# Editing a nanobody against a Bacteroidota arabinanase-domain protein

The target was an extracellular endo-alpha-(1->5)-L-arabinanase C-terminal domain-containing protein from Bacteroidota.

Target sequence, possibly a single domain: MLVLASFTTTSNSNAKKILGTWSYEVPDAPYDYQEGDLIFEKADGELNGYAKIGGYKTEVDNLVVDGKNVTFSMYVEETEVEFDLEFDKKSFKGTVSYVEGTLDISGSKK

Starting nanobody, numbered sequentially along the chain: QVQLQESGGGLVQAGGSLRLSCAASGRSLSFYSIGWFRQAPGKEREFVATVSWDNGSIVYADFVKGRFTLSRDNAKNMVYLQMNSLKPEDTAVYYCGAIKFFFSSPSVENVSYWGQGTQVTVSS

Modelled complex:
């Protein structure tokens, strides 16, 4: 049985800035997927994340925080989706990429 | 996550009509276009018609030429294929299929979920 390793990059001062719950919008997604929450939290000294999207809770994988830029992936309907976000104070903007396309995403601190 | 169940197939004389039904279930239907494909004996499975569950947009294969009409019932999560003016060459197993929303082409290789199929036989 092969298990994919999940890598989370932690421990810089910018990681603290994304902690908490963020509401987001993806206006060009199907209607059930146009909004949700992104949650970033520390557990046992590690930065972790998950999303509430499409009626599901989905773990964030490959989380990298580099200054204001945050990248990670997750699976939506068995499709790997890559997030590339730029955080600024209580908001963020960026893209969500699939194999066949890219959609715009924006969000704000709850 | 999506389950599809076809019904309505059968034997019909040329010139006749049949209505196929596909019952769709799952929490994620809006992520898909759902519709019909067919496979005649000795041939490759081919696209017939799909409807986007998100916005209701319908796409038909060129060979349909208005003889088949796709519709859906959102309340019952049903997709219907009304087939009129049937010809012997329409004889095939008809499959309901679901394609993720981000594929621009309703092609067989992009189908994520299939039903079990229902036989349509058109006699001359």
């Amino acid at each position: 049985m092969l298990v994919l390793a999940s890598f989370t990059t932690t421990s810089n001062s910018n990681a603290k800035k994304i902690l908490g719950t963020w509401s987001y919008e993806v206006p060009d997604a199907p209607y059930d997927y146009q909004e949700g929450d992104l949650i970033f939290e520390k557990a046992d000294g590690e930065l972790n994340g998950y999303a509430k999207i499409g009626g599901y809770k989905t773990e964030v994988d490959n989380l990298v925080v580099d200054g204001k830029n945050v990248t990670f992936s997750m699976y939506v309907e068995e499709t790997e989706v890559e997030f590339d976000l730029e955080f600024d104070k209580k908001s963020f903007k960026g893209t969500v990429s699939y194999v066949e396309g890219t959609l715009d995403i924006s969000g704000s601190k709850k | 996550q999506v389950q599809l169940q076809e019904s309505g197939g059968g034997l019909v004389q040329a010139g006749g009509s049949l209505r196929l039904s596909c019952a769709a279930s799952g929490r994620s239907l809006s992520f898909y276009s759902i519709g019909w494909f067919r496979q005649a004996p000795g041939k490759e499975r081919e696209f017939v018609a799909t409807v986007s569950w998100d916005n209701g947009s319908i796409v038909y294969a060129d060979f349909v030429k208005g003889r088949f009409t796709l519709s859906r019932d959102n309340a019952k999560n049903m997709v219907y294929l009304q087939m009129n003016s049937l010809k012997p060459e329409d004889t095939a197993v008809y499959y309901c299929g679901a394609i993720k929303f981000f594929f621009s082409s309703p092609s067989v290789e992009n189908v994520s979920y299939w039903g079990q199929g229902t036989q349509v036989t058109v006699s001359s």

All structures and changes in binding described here were predicted by computer, and none was measured.

## F31Y and Y113G

In the binder's CDR1 loop, F31 rested against target Y33, V76 and E77, while Y113 in CDR3 only grazed target E78. The variant added a hydroxyl to the first ring and removed the second side chain altogether.

It was a far poorer predicted binder than the starting design, which remained the reference. No reliable pose emerged. The hydroxyl may have crowded a snug site, or glycine may have loosened CDR3.

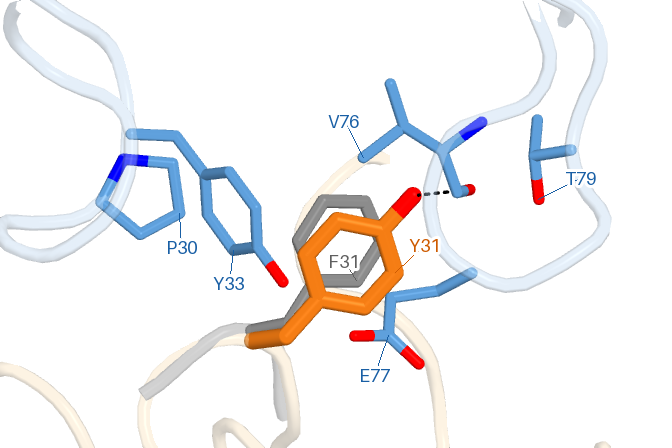
Binder edit F31Y, with the old side chain gray, the new one orange, and target P30, Y33, V76, E77 and T79 blue. In every panel, a dashed line is a polar contact in that particular model; the text counts only contacts that most of the models share.

## F31E and F103L

Here binder F31 traded its ring, which lay against target Y33, V76 and E77, for a carboxylate. In CDR3, F103, which leaned on target E100, became leucine.

The result was a much poorer predicted binder that could not be placed with confidence. A negative charge beside target E77 was a plausible cause, although the leucine may have contributed.

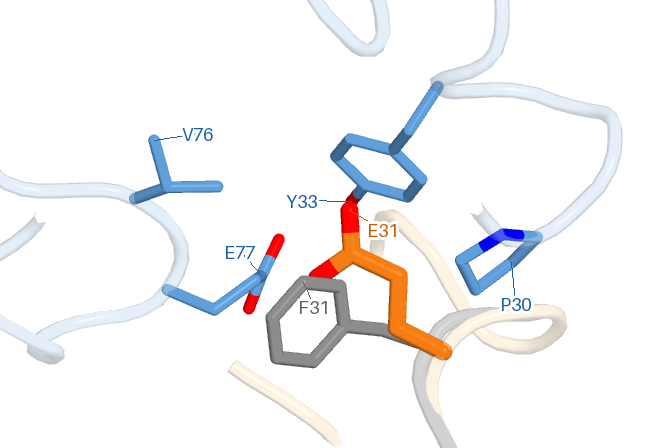
F31E overlaid on the reference pose, near target P30, Y33, V76 and E77.

## F101Y

Binder F101, in CDR3, sat against target P30 and Y98. Tyrosine kept the ring and added a hydroxyl at its tip.

That alone made a far poorer predicted binder, with no convincing pose. The site probably lacked room for the hydroxyl, or a partner to compensate it for the water lost on burial.

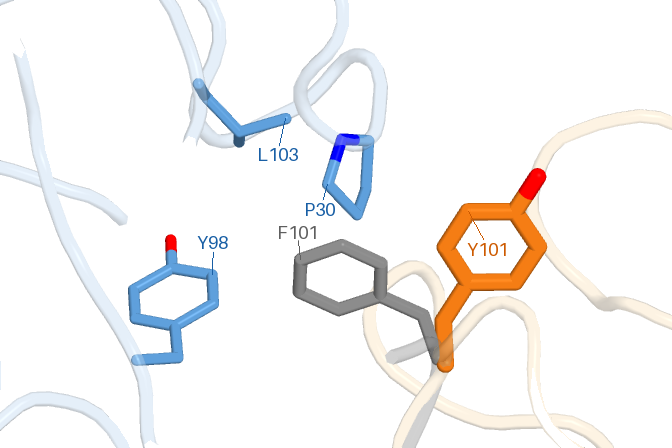
F101Y on the reference pose, beside target P30, Y98 and L103.

## Y32F and F102L

Binder Y32, in CDR1, hydrogen-bonded to target E77, and F102, in CDR3, lay across target T79, Y98 and E100. The edits removed the tyrosine's hydroxyl and replaced the CDR3 ring with a smaller, branched side chain.

This variant was a much poorer predicted binder, and its position on the target was uncertain. Losing either the hydrogen-bond donor or the broad aromatic face could have been responsible.

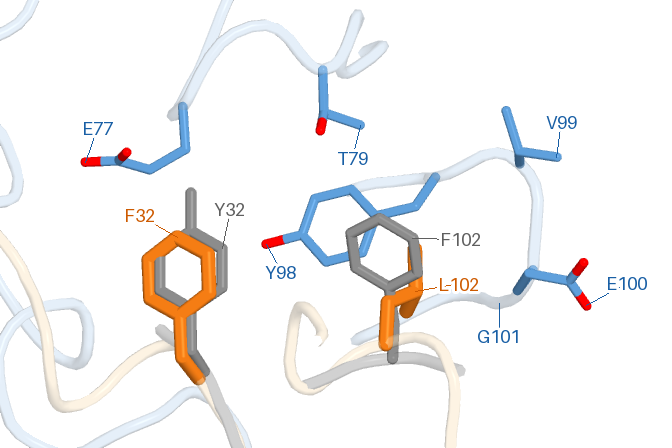
Y32F and F102L superimposed on the reference pose, with target E77, T79, Y98 and E100.

## F103R

Arginine replaced binder F103, putting a positive charge where a ring had touched target E100.

Despite the prospect of a salt bridge, the variant was a far poorer predicted binder. Without a trustworthy pose, the contacts offered no explanation. In general, an opposite charge nearby is no guarantee of a gain, since a flexible side chain must also settle into the right geometry.

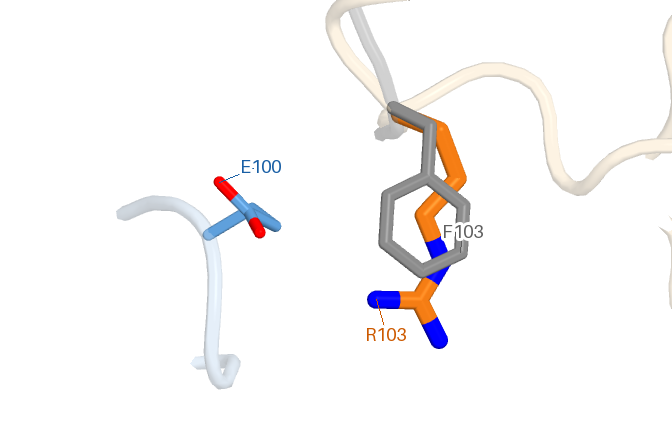
F103R laid onto the reference pose next to target E100.

## R27K and S28T

In CDR1, binder R27 lay against target Y56 and hydrogen-bonded to the backbone of target G55. Its neighbor S28 touched and hydrogen-bonded to target E77. The edits were conservative, preserving the charge and the hydroxyl.

Together they gave a much poorer predicted binder with no dependable pose. Lysine may have been an inadequate substitute for arginine's flat guanidinium group, or threonine's extra methyl may have crowded the loop.

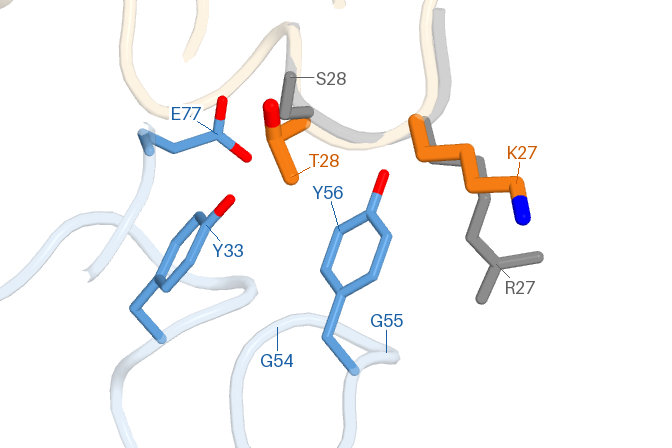
R27K and S28T on the reference pose, among target Y33, G54, G55, Y56 and E77.

## D54N and S104T

Binder D54, in CDR2, touched target P30 and hydrogen-bonded to the backbone of target Y31. S104, in CDR3, had no lasting contact. The edits neutralized the first and added a methyl to the second.

The variant was a better predicted binder and became the reference. N54 kept the aspartate's contacts, while T104 hydrogen-bonded to target E100 through its backbone and side chain. Elsewhere, binder Q1 gained a hydrogen bond to target E78, binder F31 reached target P30, and binder F102 reached target V81. Shedding a negative charge near an acidic surface may have helped, as may the new hold on target E100, but neither edit was tested alone.

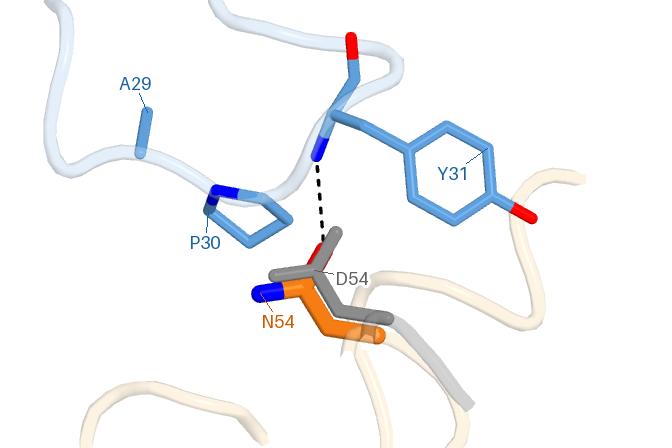
D54N beside target A29, P30 and Y31.

## S30L

In CDR1, binder S30 nestled against target Y31 and hydrogen-bonded to target D32. Leucine made the position larger and nonpolar.

A far poorer predicted binder resulted, without a well-defined pose. Leucine's side chain could not bond to the aspartate, and its bulk may also have been hard to accommodate.

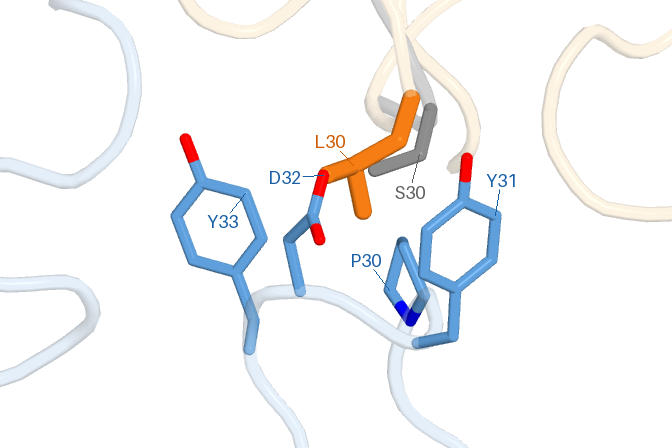
S30L overlaid on the reference pose, with target P30, Y31, D32 and Y33.

## K100S

Binder K100, in CDR3, hydrogen-bonded to target T79 and the backbone of target E77. Serine shortened the side chain and removed its charge.

This made a better predicted binder, and K100S joined D54N and S104T in the reference. S100 had no persistent target contact, so its interactions did not explain the gain. Perhaps the lysine's hydrogen bonds had not repaid the cost of immobilizing a long, charged side chain and partly stripping it of water.

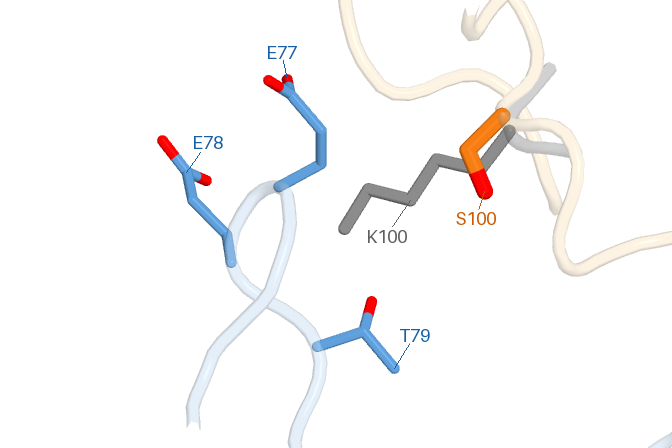
K100S near target E77, E78 and T79.

## S30Y and Y32H

Binder S30, which touched target Y31 and bonded to target D32, became a bulky tyrosine. Binder Y32, which lay against target E77 and hydrogen-bonded to it, became the shorter histidine.

The pair produced a much poorer predicted binder. The new Y30 only brushed target P30 and D32, and H32 scarcely reached target E77. Binder F101 picked up contact with target Y98, but binder N54 lost its hold on target P30 and Y31. The disturbance in CDR1 thus seemed to spread to CDR2.

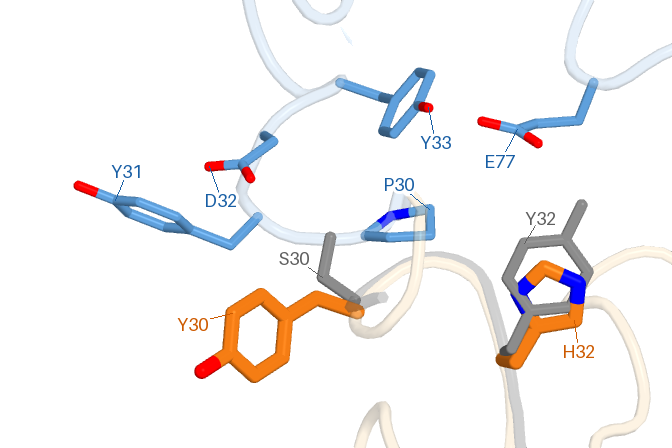
S30Y and Y32H with target P30, Y31, D32, Y33 and E77.

## R27N and S30N

In the current reference, binder R27 lay against target Y56 and hydrogen-bonded to it and to the backbone of target G54. Binder S30 still engaged target Y31 and D32. Both binder residues became asparagine.

Compared with the reference, this was a far poorer predicted binder. The pose shifted, neither asparagine held a stable contact, and binder Y32 no longer rested on target E77. Asparagine may have been too short at position 27, too large at position 30, or both.

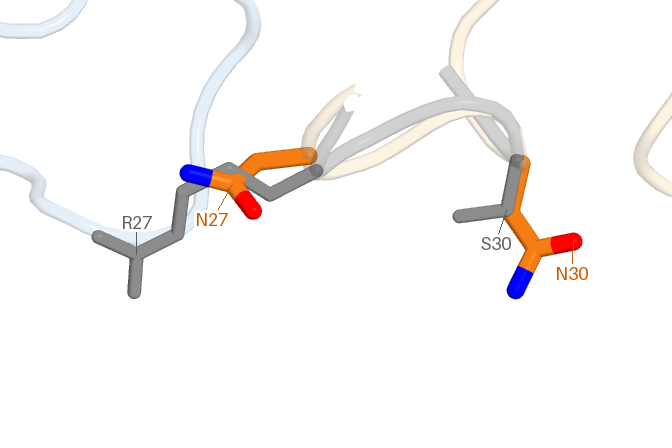
R27N and S30N with the old binder laid onto the new pose, where no target residue was near enough to draw.

## F101L and T104K

Within CDR3, F101 now pressed against target P30 and L103, and T104 hydrogen-bonded to target E100. The variant put leucine in place of the ring and lysine in place of the threonine.

It proved a much poorer predicted binder, and no pose could be trusted. Leucine may have underfilled the ring's site, while lysine, despite its complementary charge, may have been too long to reproduce the threonine's bonding.

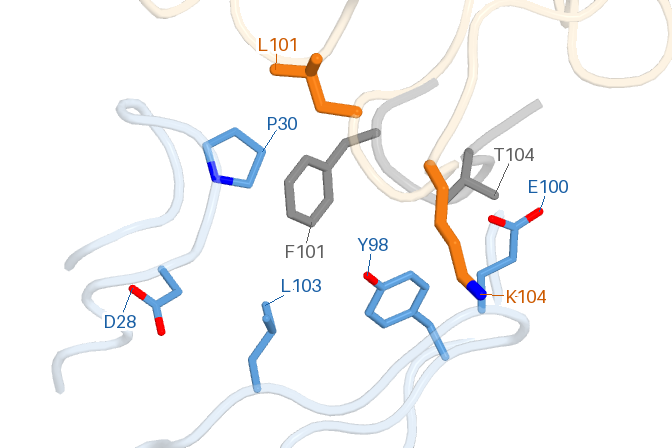
F101L and T104K among target D28, P30, Y98, E100 and L103.

## N54H and F103Y

Histidine replaced binder N54, which touched target P30 and bonded to the backbone of target Y31. Tyrosine replaced binder F103, by now only skimming target E100.

The variant was a poorer predicted binder. Yet H54 kept the old contacts and also leaned on target Y31, while Y103 settled against target V99 and E100. The contacts did not account for the decline, a reminder that touching more of the target need not improve a design.

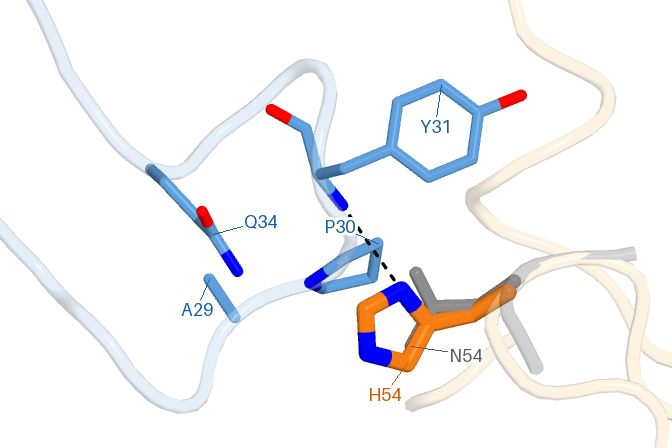
N54H alongside target A29, P30, Y31 and Q34.

## Y32K

Binder Y32 rested on target E77 and hydrogen-bonded to it. Lysine offered that glutamate a positive charge in place of a ring and hydroxyl.

The swap yielded a far poorer predicted binder whose placement was unresolved. The tyrosine's rigid shape and well-positioned hydroxyl probably mattered more here than charge pairing.

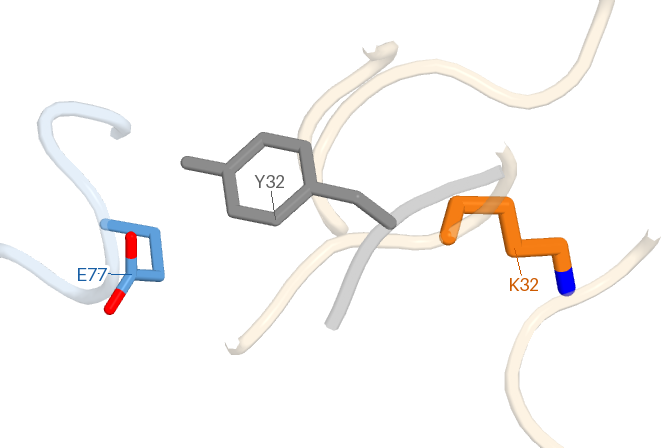
Y32K superimposed on the reference pose beside target E77.

## S30P

Proline took the place of binder S30, the partner of target Y31 and D32, removing the hydroxyl and restricting the backbone.

This was a much poorer predicted binder. The proline still touched target Y31, but the hydrogen bond to target D32 was gone. Together with the other edits at this position, that suggested a need for serine's small, closely placed hydroxyl, though proline may also have strained the loop.

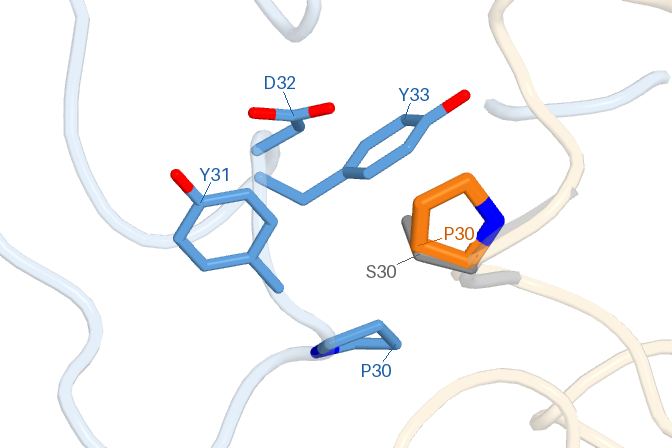
Binder edit S30P facing target P30, Y31, D32 and Y33.

## R27E

Glutamate reversed the charge of binder R27, which lay against target Y56 and hydrogen-bonded to it and to the backbone of target G54.

The reversal made a poorer predicted binder. E27 still hydrogen-bonded to target Y56 but lost the packing and the backbone bond, while binder F103 regained firmer contact with target E100. A likely reason was that glutamate could neither donate a hydrogen bond to the backbone nor match arginine's fit against an aromatic ring.

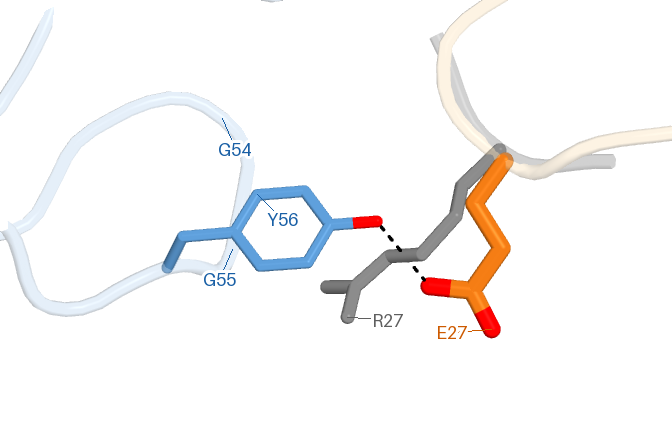
R27E next to target G54, G55 and Y56.

## The final design: D54N, K100S and S104T

The best design carried D54N, K100S and S104T. It was a far better predicted binder than the starting nanobody, with a confidently modelled interface.

Final sequence: QVQLQESGGGLVQAGGSLRLSCAASGRSLSFYSIGWFRQAPGKEREFVATVSWNNGSIVYADFVKGRFTLSRDNAKNMVYLQMNSLKPEDTAVYYCGAISFFFTSPSVENVSYWGQGTQVTVSS

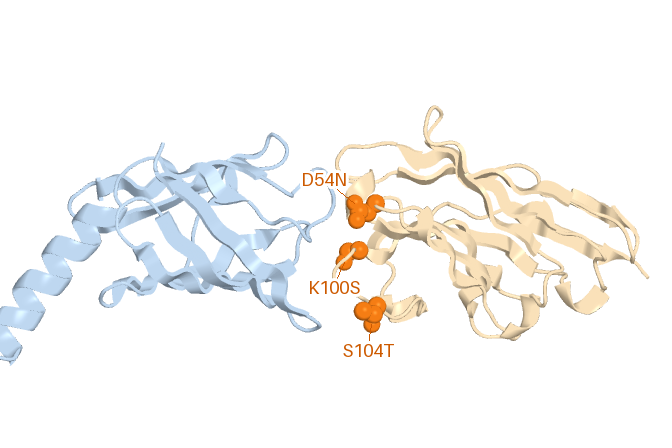
The whole final complex, with the target pale blue, the binder pale orange, and the side chains changed by D54N, K100S and S104T as orange spheres.

## What this target wants from a binder

The predictions favored an interface built around binder phenylalanines: F31 against target P30, Y33, V76 and E77; F101 against target P30 and L103; and F102 against target V76, T79, V81 and Y98. The evidence was clearest at position 101, where even an added hydroxyl was costly. The other two were changed only alongside other edits.

Around these rings, the predictions favored well-fitted hydrogen-bonding side chains. In CDR1, that meant arginine at 27 for target G54 and Y56, a small serine at 30 for target D32, and serine at 28 and tyrosine at 32 for target E77. Neutral asparagine at binder position 54, bonding to the backbone of target Y31, and threonine at 104, bonding to target E100, were favored as a pair. At binder position 100, serine was preferred to lysine even though it gave up contacts.

The predictions argued against enlarging binder position 30 or putting proline there, and against reversing the charge at 27. They also disfavored trading the rings at binder positions 32 and 103 for positive charges. Although this site was rich in acidic residues, shape and hydrogen-bond geometry appeared to count for more than opposite charge.